Client: A histidine, flanked by a glutamate and a tyrosine, marks the site on my target, a bacterial cupin domain-containing protein. My binder is a 76-residue minibinder.

Target: MKIKTLYLKNLKKYKKFLKRDVDAIRYSSGIVVLKKGESVGEHKTEGVEEIVVVLEGEATVVIEGKKYKRLKAPSVAYIPPNVVHNVVNNSSKILKYIYITTKV

Starting binder: DEEEFDEEMIEDLREAIRKFLKVSSADDPEELFKAFIRKMSNDDSGHSHEFIYYYQNGRRAFQRLFVRLLREVREE

The predicted pose of the binder on its target:
């Protein structure tokens, strides 16, 4: 495993940062960029827990199909294991956020 | 747009398909794609967020890539 860095200032689209078992032992991570109305896609924290760090814009966190909370940058959210969730941009600004998952 | 996927993602997807085929009993590409997406949505394999993102935000192009890579893997 090597030290890895990524500058985010000019990032315009999705970028994978850490691949589990390749770049890191337990972590998977990337940067998500969502235009108005886009979402990352519904998925479940199976065998992992997740941190979402909102860097720019506003994220709507959806839990089990129901709107849970709107998070303006800068903010963070913790999503425990085995939770079906989505992150949606319901605002007019570009949403940029980091996700970090770790094996439990 | 045929070039929205970089080579690193394409190779990651190819390897994910290779591993998926070892545990899948489906033969039809459309059924395999549905099962693959279901697995990625429910099992964080280190690439799942990336594949779900492309499924969500470019399904047609992503599915075409999946079917092409599926054929290539099967011909190995």
């Amino acid at each position: 495993m090597k030290i890895k860095t990524l500058y985010l200032k000019n990032l315009k689209k999705y970028k994978k940062f850490l691949k589990r078992d390749v770049d890191a032992i337990r972590y998977s991570s990337g940067i998500v960029v969502l235009k108005k109305g886009e979402s990352v896609g519904e998925h479940k924290t199976e065998g992992v827990e997740e941190i979402v760090v909102v860097l720019e814009g506003e994220a709507t966190v959806v839990i089990e199909g129901k709107k849970y909370k709107r998070l303006k940058a800068p903010s963070v959210a913790y999503i425990p294991p085995n939770v079906v969730h989505n992150v949606v941009n319901n605002s007019s600004k570009i949403l940029k956020y980091i996700y970090i998952t770790t094996k439990v | 747009d045929e070039e929205e996927f970089d080579e690193e993602m394409i190779e990651d997807l190819r390897e994910a398909i290779r591993k998926f085929l070892k545990v899948s009993s489906a033969d039809d590409p459309e059924e395999l794609f549905k099962a693959f997406i279901r697995k990625m949505s429910n099992d964080d394999s280190g690439h799942s967020h990336e594949f779900i993102y492309y499924y969500q935000n470019g399904r047609r192009a992503f599915q075409r890539l999946f079917v092409r890579l599926l054929r290539e893997v099967r011909e190995e």

Consultant: That is H43, alongside E50 and Y99, facing the binder's third helix. The complexes are models, so every structure and outcome is predicted rather than measured. Let "position" always refer to the binder, while names like H43 mean target residues unless we say otherwise.

Client: Take S to N at position 41, whose backbone bonds to K44, and G to Q at loop position 46, whose backbone bonds to K16 and S28. Does this mutant bind more tightly than the start?

Consultant: No, less tightly, by prediction. The glutamine reaches K19 and R20, but position 41 loses its backbone bond and position 44 releases R20, possibly a poor trade.

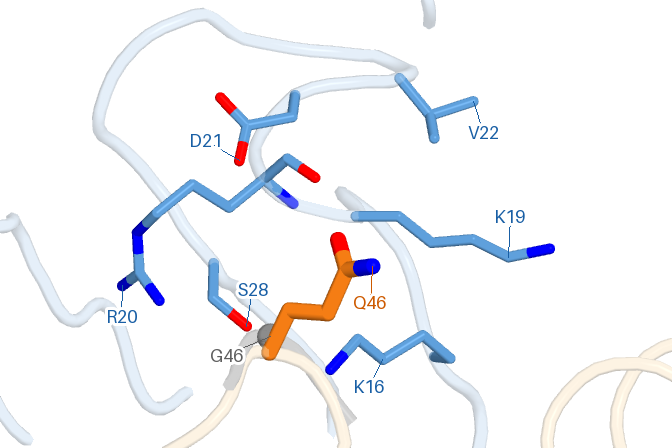
G to Q at position 46, old side chain gray and new orange, with target residues including K16, K19 and R20 in blue. Throughout, dashed lines are the polar contacts of just the one model drawn; a bond that most other predictions lack is treated as absent in the text.

Client: Is S to A at position 41, with N to R at position 42, an improvement? Both sit in helix 2, where the asparagine grazes K44 and E46.

Consultant: Yes, a predicted improvement, and now the running best. Alanine keeps the K44 bond, arginine only brushes E46, and position 49 gains contact with Y14. The local contacts don't explain the gain.

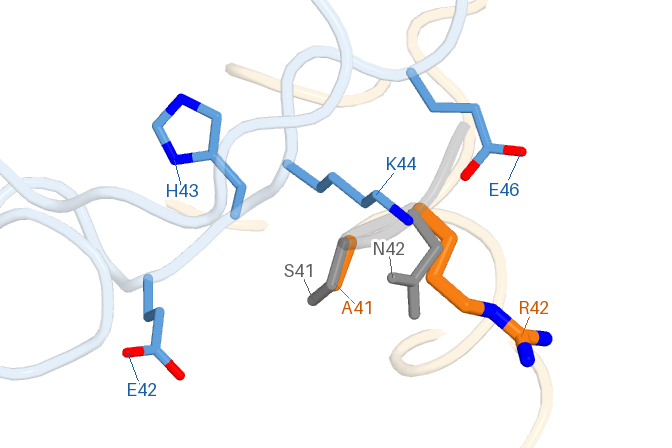
S to A at position 41 and N to R at position 42, near target K44 and E46.

Client: Next are D to P at position 12, A to K at 41, G to Y at 46 and E to D at 50. The originals contact K19, K44, K16 with S28, and Y14, respectively. Is binding more or less avid?

Consultant: Far less avid, the prediction suggests, with no reliable placement. Proline may disrupt helix 1, but the effects can't be separated.

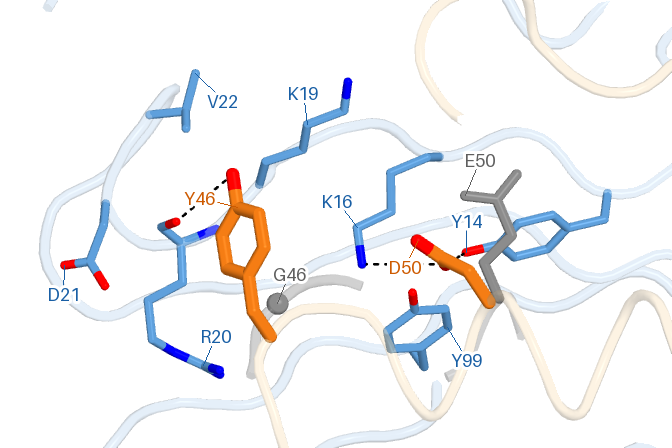
G to Y at position 46 and E to D at position 50, near target Y14, K16 and R20.

Client: Are E to D at position 4, D to E at 12, H to M at 49 and Q to T at 56 favourable? Position 4 skims K13, 12 pairs with K19, 49 meets Y14, H43 and Y99, and 56 covers V40 and G41.

Consultant: No, they are computed to be unfavourable. Methionine rests against V40, H43 and Y99 without a hydrogen bond, and position 44 loses its R20 salt bridge. Position 49 may need a polar group.

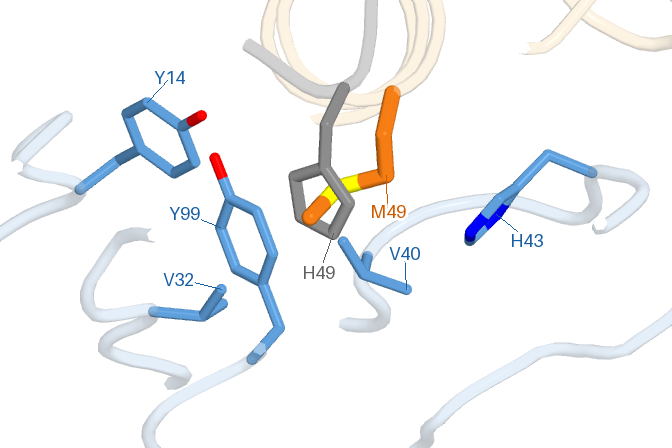
H to M at position 49, near target V40, H43 and Y99.

Client: In helix 3, consider H to Y at position 49, E to Q at 50, I to W at 52 and Y to I at 53. The originals cover Y14, V32, L34, V40, G41, H43 and Y99. Harmful or helpful?

Consultant: Very harmful in the model, which finds no convincing complex. Enlarging some side chains while shrinking another plausibly spoils the helix's fit.

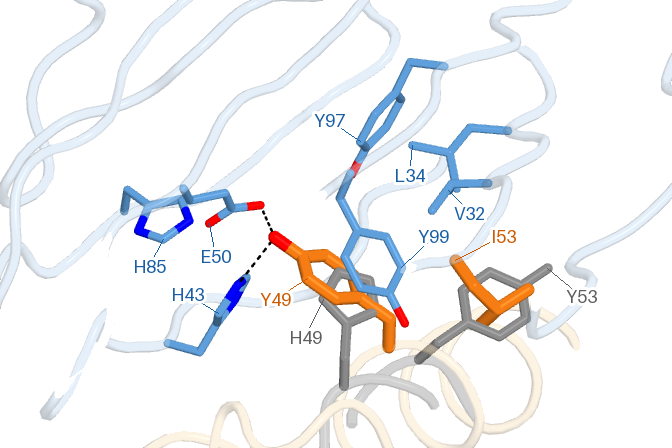
H to Y at position 49 and Y to I at position 53, near target V32, L34 and H43.

Client: Does I to L at position 52, lying against G41, weaken the interaction when combined with Q to R at 63, off the interface?

Consultant: Yes, it is expected to. Leucine shifts to H43, position 49 trades Y14 for bonds to H43 and target E50, and position 50 loses its Y14 bond. Isoleucine's branching may seat the helix better.

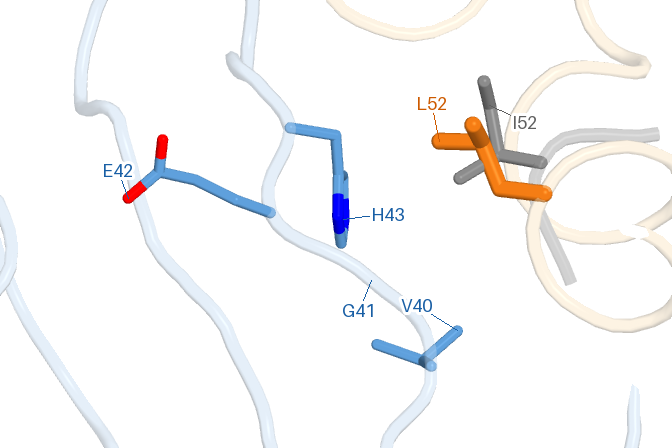
I to L at position 52, near target G41 and H43.

Client: What about D to F at position 12 and D to Y at loop position 44? These aspartates pair with K19 and R20, the latter also meeting V48 and T101. Is binding tighter?

Consultant: No, far looser by prediction, with no dependable arrangement. Replacing acids with bulky rings probably suits these basic partners poorly.

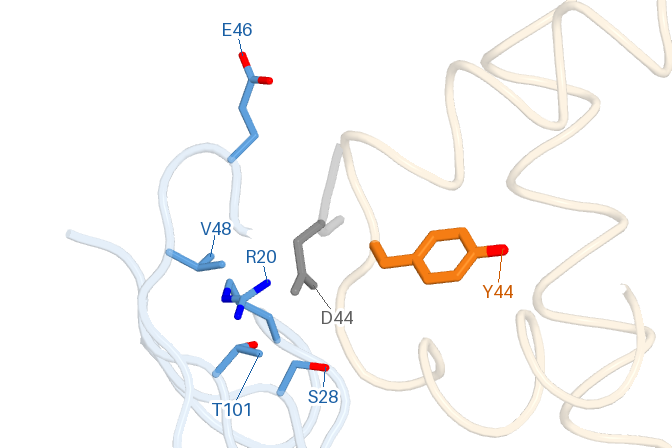
D to Y at position 44, overlaid on the earlier pose, near target R20, V48 and T101.

Client: Is S to L at position 45, with Y to W at 53, an improvement? The serine grazes R20, and the tyrosine nestles among Y14, V32, L34 and V40.

Consultant: No, a large predicted step backward, leaving the binder's placement uncertain. Tryptophan may be too big for that patch, though leucine could contribute.

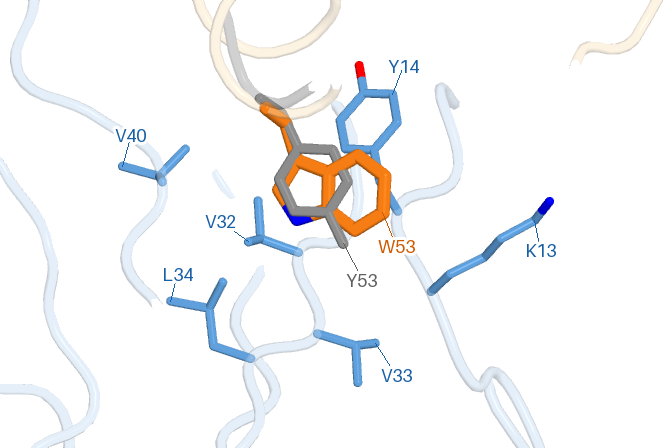
Y to W at position 53, near target Y14, V32, L34 and V40.

Client: Now E to D at position 4, I to K at 10, R to N at 42 and H to Q at 49. Only the histidine has substantial contacts, with Y14, H43 and Y99. More or less avid?

Consultant: Apparently neither, as modelled binding looks about unchanged, and the running best stays. Glutamine hydrogen-bonds to H43 and target E50, suggesting that another polar residue can serve at 49 and that the arginine at 42 is dispensable.

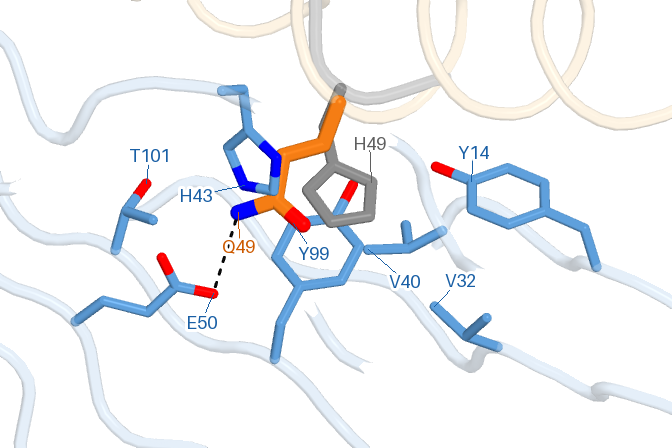
H to Q at position 49, near target H43, E50 and Y99.

Client: Are E to M at position 4, E to Y at 50, Y to F at 53 and N to G at 57 favourable? In order, the originals meet K13 faintly, Y14, the patch around V32, and the S39 backbone.

Consultant: No, strongly unfavourable by prediction, with no trustworthy pose. Glycine removes a bonding side chain and may loosen the helix, so phenylalanine can't be judged alone.

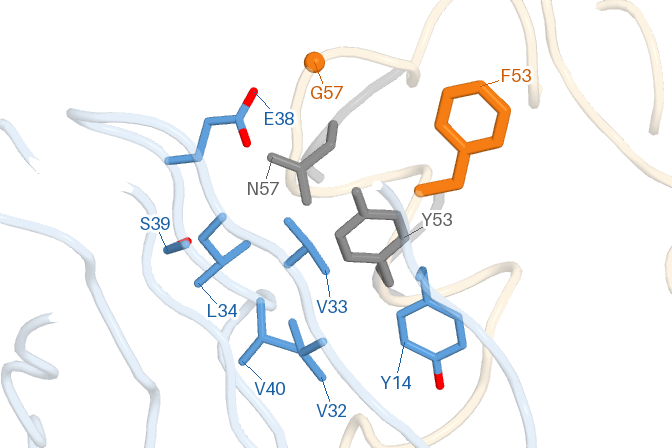
Y to F at position 53 and N to G at position 57, overlaid on the earlier pose, near target V32, L34 and S39.

Client: Are Q to T at position 56, over V40 and G41, and N to R at 57, bonded to the S39 backbone, harmful or helpful?

Consultant: Harmful, according to the model. Arginine forms a salt bridge with E38, but the S39 bond goes, and position 44 loses its R20 bridge and V48 packing. New charge pairs apparently don't repay those losses.

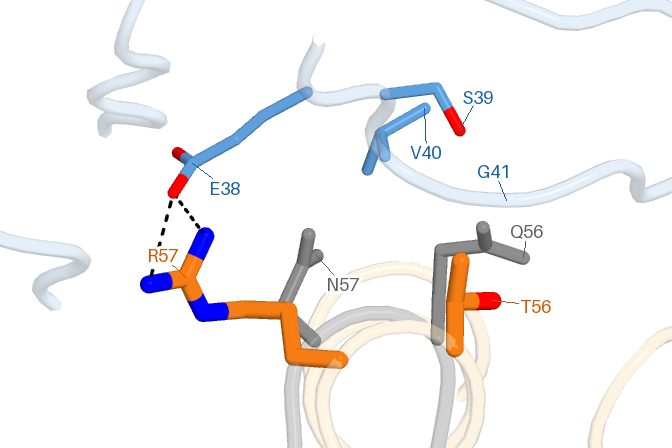
Q to T at position 56 and N to R at position 57, near target E38, S39 and G41.

Client: Take H to P at position 49, I to L at 52, Y to L at 54 and R to Q at 64. Position 49 meets Y14, H43 and Y99, 52 meets G41, 54 skims Y14, and 64 has no lasting contact. Does the interaction weaken?

Consultant: Yes, greatly, as computed. Proline retains only Y99, and leucine again moves to H43. Proline lacks a polar tip and may distort the helix.

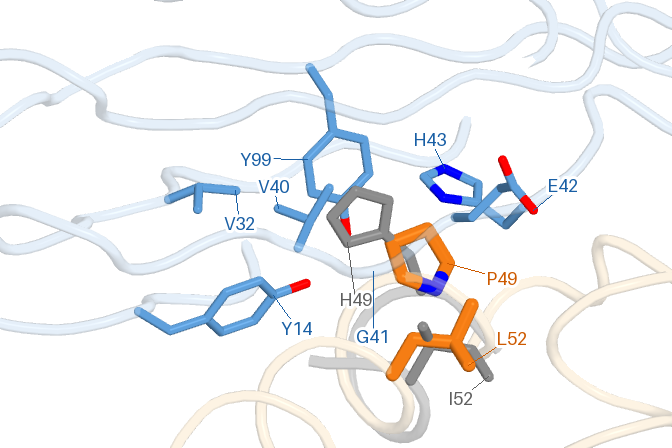
H to P at position 49 and I to L at position 52, near target G41, H43 and Y99.

Client: Next come D to G at position 27 and D to E at 43, both free of steady contacts, G to N at 46, bonded to K16 and S28, and H to R at 49, against Y14, H43 and Y99. Tighter than the running best?

Consultant: Yes, predicted tighter, and all four carry forward. Asparagine lies along K19 and R20, bonding to S28 and the R20 backbone. Arginine rests on V40, H43 and Y99 and forms a salt bridge with target E50. Both plausibly help, one filling space and the other matching a charge.

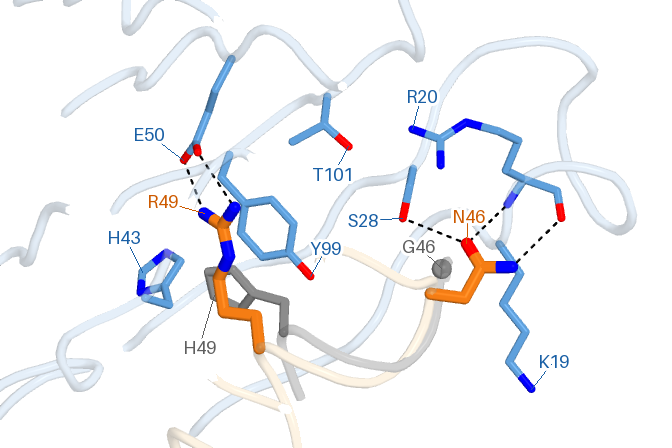
H to R at position 49 and G to N at position 46, near target R20, S28, H43 and E50.

Client: Are E to L at position 8, A to Q at 41, R to H at 49 and N to D at 57 an improvement? Their current partners include K19, K44, target E50 and S39, respectively.

Consultant: No, a big step backward in the prediction, with no settled complex. Losing salt bridges and placing an acid beside E38 could both hurt.

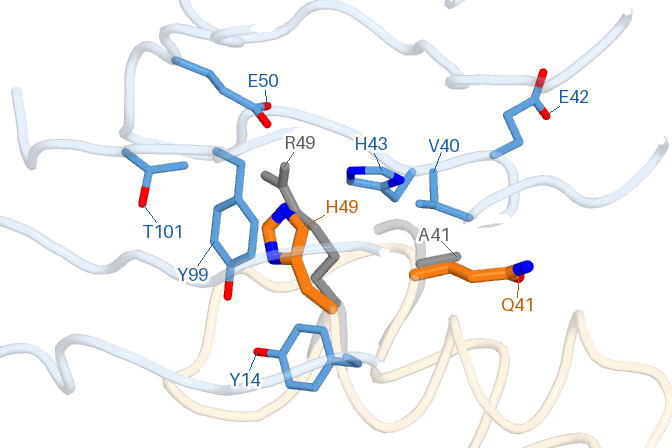
R to H at position 49 and A to Q at position 41, near target E42, H43 and E50.

Client: Consider A to S at position 41, D to N at 44, N to H at 46 and Y to K at 53. These touch K44, V48, the R20 region and the V32 patch, respectively. More or less avid?

Consultant: Much less avid is the prediction, and the contacts can't be trusted. Putting charged lysine against a hydrophobic patch is a likely contributor.

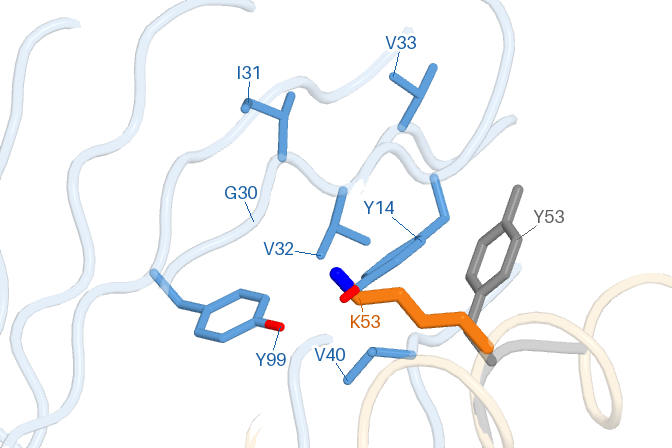
Y to K at position 53, overlaid on the earlier pose, near target Y14, V32 and V40.

Client: Are E to M at position 3, D to L at 12, D to N at 44 and Y to D at 54 favourable? Positions 3 and 54 brush K13, 12 pairs with K19, and 44 rests on V48.

Consultant: No, very unfavourable as modelled, without a credible placement. Removing acids near the target's lysines may be partly responsible.

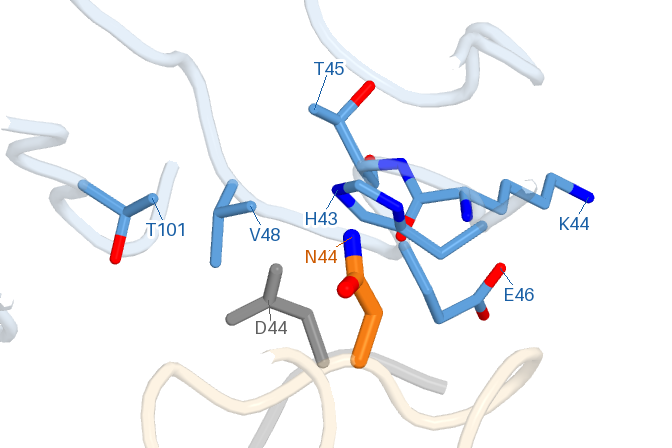
D to N at position 44, overlaid on the earlier pose, near target V48 and T101.

Client: What of A to S at position 41, R to N at 42, N to G at 46 and R to H at 49? The first two lie by K44, 46 by K19, R20 and S28, and 49 by H43 and target E50. Harmful or helpful?

Consultant: Harmful, the prediction says. The K44 bond survives, but glycine offers only backbone bonds and histidine lacks the salt bridge. That supports a role for positions 46 and 49 without isolating either.

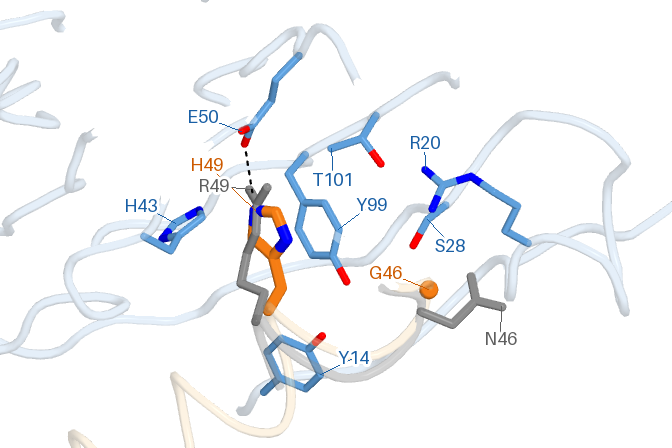
R to H at position 49 and N to G at position 46, near target R20, S28 and E50.

Client: Take M to T at position 9, S to K at 25, S to T at 45 and H to N at loop position 47. Only the histidine has a steady contact, with K19. Does the interaction weaken?

Consultant: No, it is predicted to tighten, making this the running best. Asparagine hydrogen-bonds to K16, which also pairs with position 12, and position 50 regains its Y14 bond. Better engagement of K16 may explain it, although position 46 loses its bond there and the other substitutions could matter.

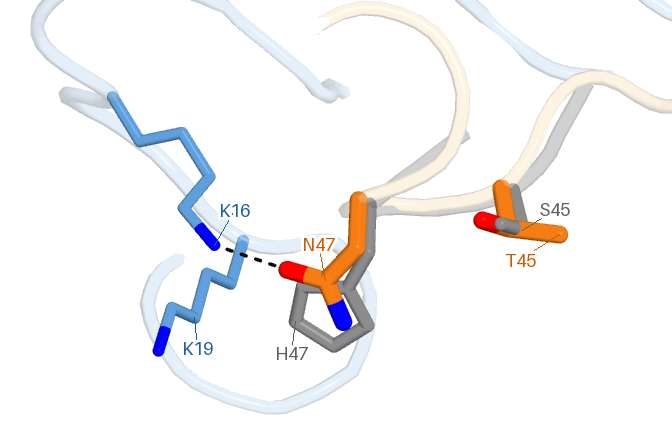
H to N at position 47 and S to T at position 45, near target K16 and K19.

Client: Which design is best overall?

Consultant: That last mutant, predicted to bind far better than the start, with a confidently modelled interface. It carries binder residues T9, K25, G27, A41, R42, E43, T45, N46, N47 and R49.

Final binder: DEEEFDEETIEDLREAIRKFLKVSKAGDPEELFKAFIRKMAREDTNNSREFIYYYQNGRRAFQRLFVRLLREVREE

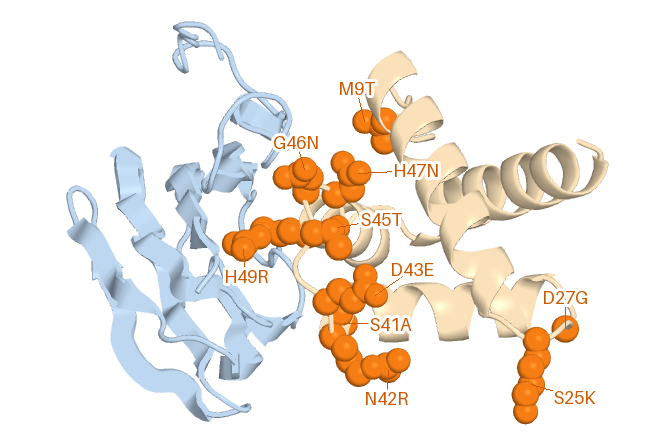
The final complex, target pale blue and binder pale orange, with side chains that differ from the start as orange spheres.

Client: What does this target want from a binder?

Consultant: The predictions favour a helix with a polar residue at position 49, particularly arginine, which can lie against H43 and Y99 while reaching target E50. They favour keeping tyrosine at 53 against Y14, V32 and L34, isoleucine at 52 and glutamine at 56 over G41, and asparagine at 57 for the S39 backbone. Before that helix, they favour a small residue at 41 for the K44 backbone bond, aspartate at 44, and asparagines at 46 and 47 to bond with R20, S28 and K16. Acids at positions 3, 8, 12 and 50 complement K13, K16 and K19.

They disfavour prolines in the contacting helices, nonpolar residues at 49, replacing the tyrosine at 53, and stripping the acids that face those lysines. Every mutant combines substitutions, so each single-position preference remains an inference.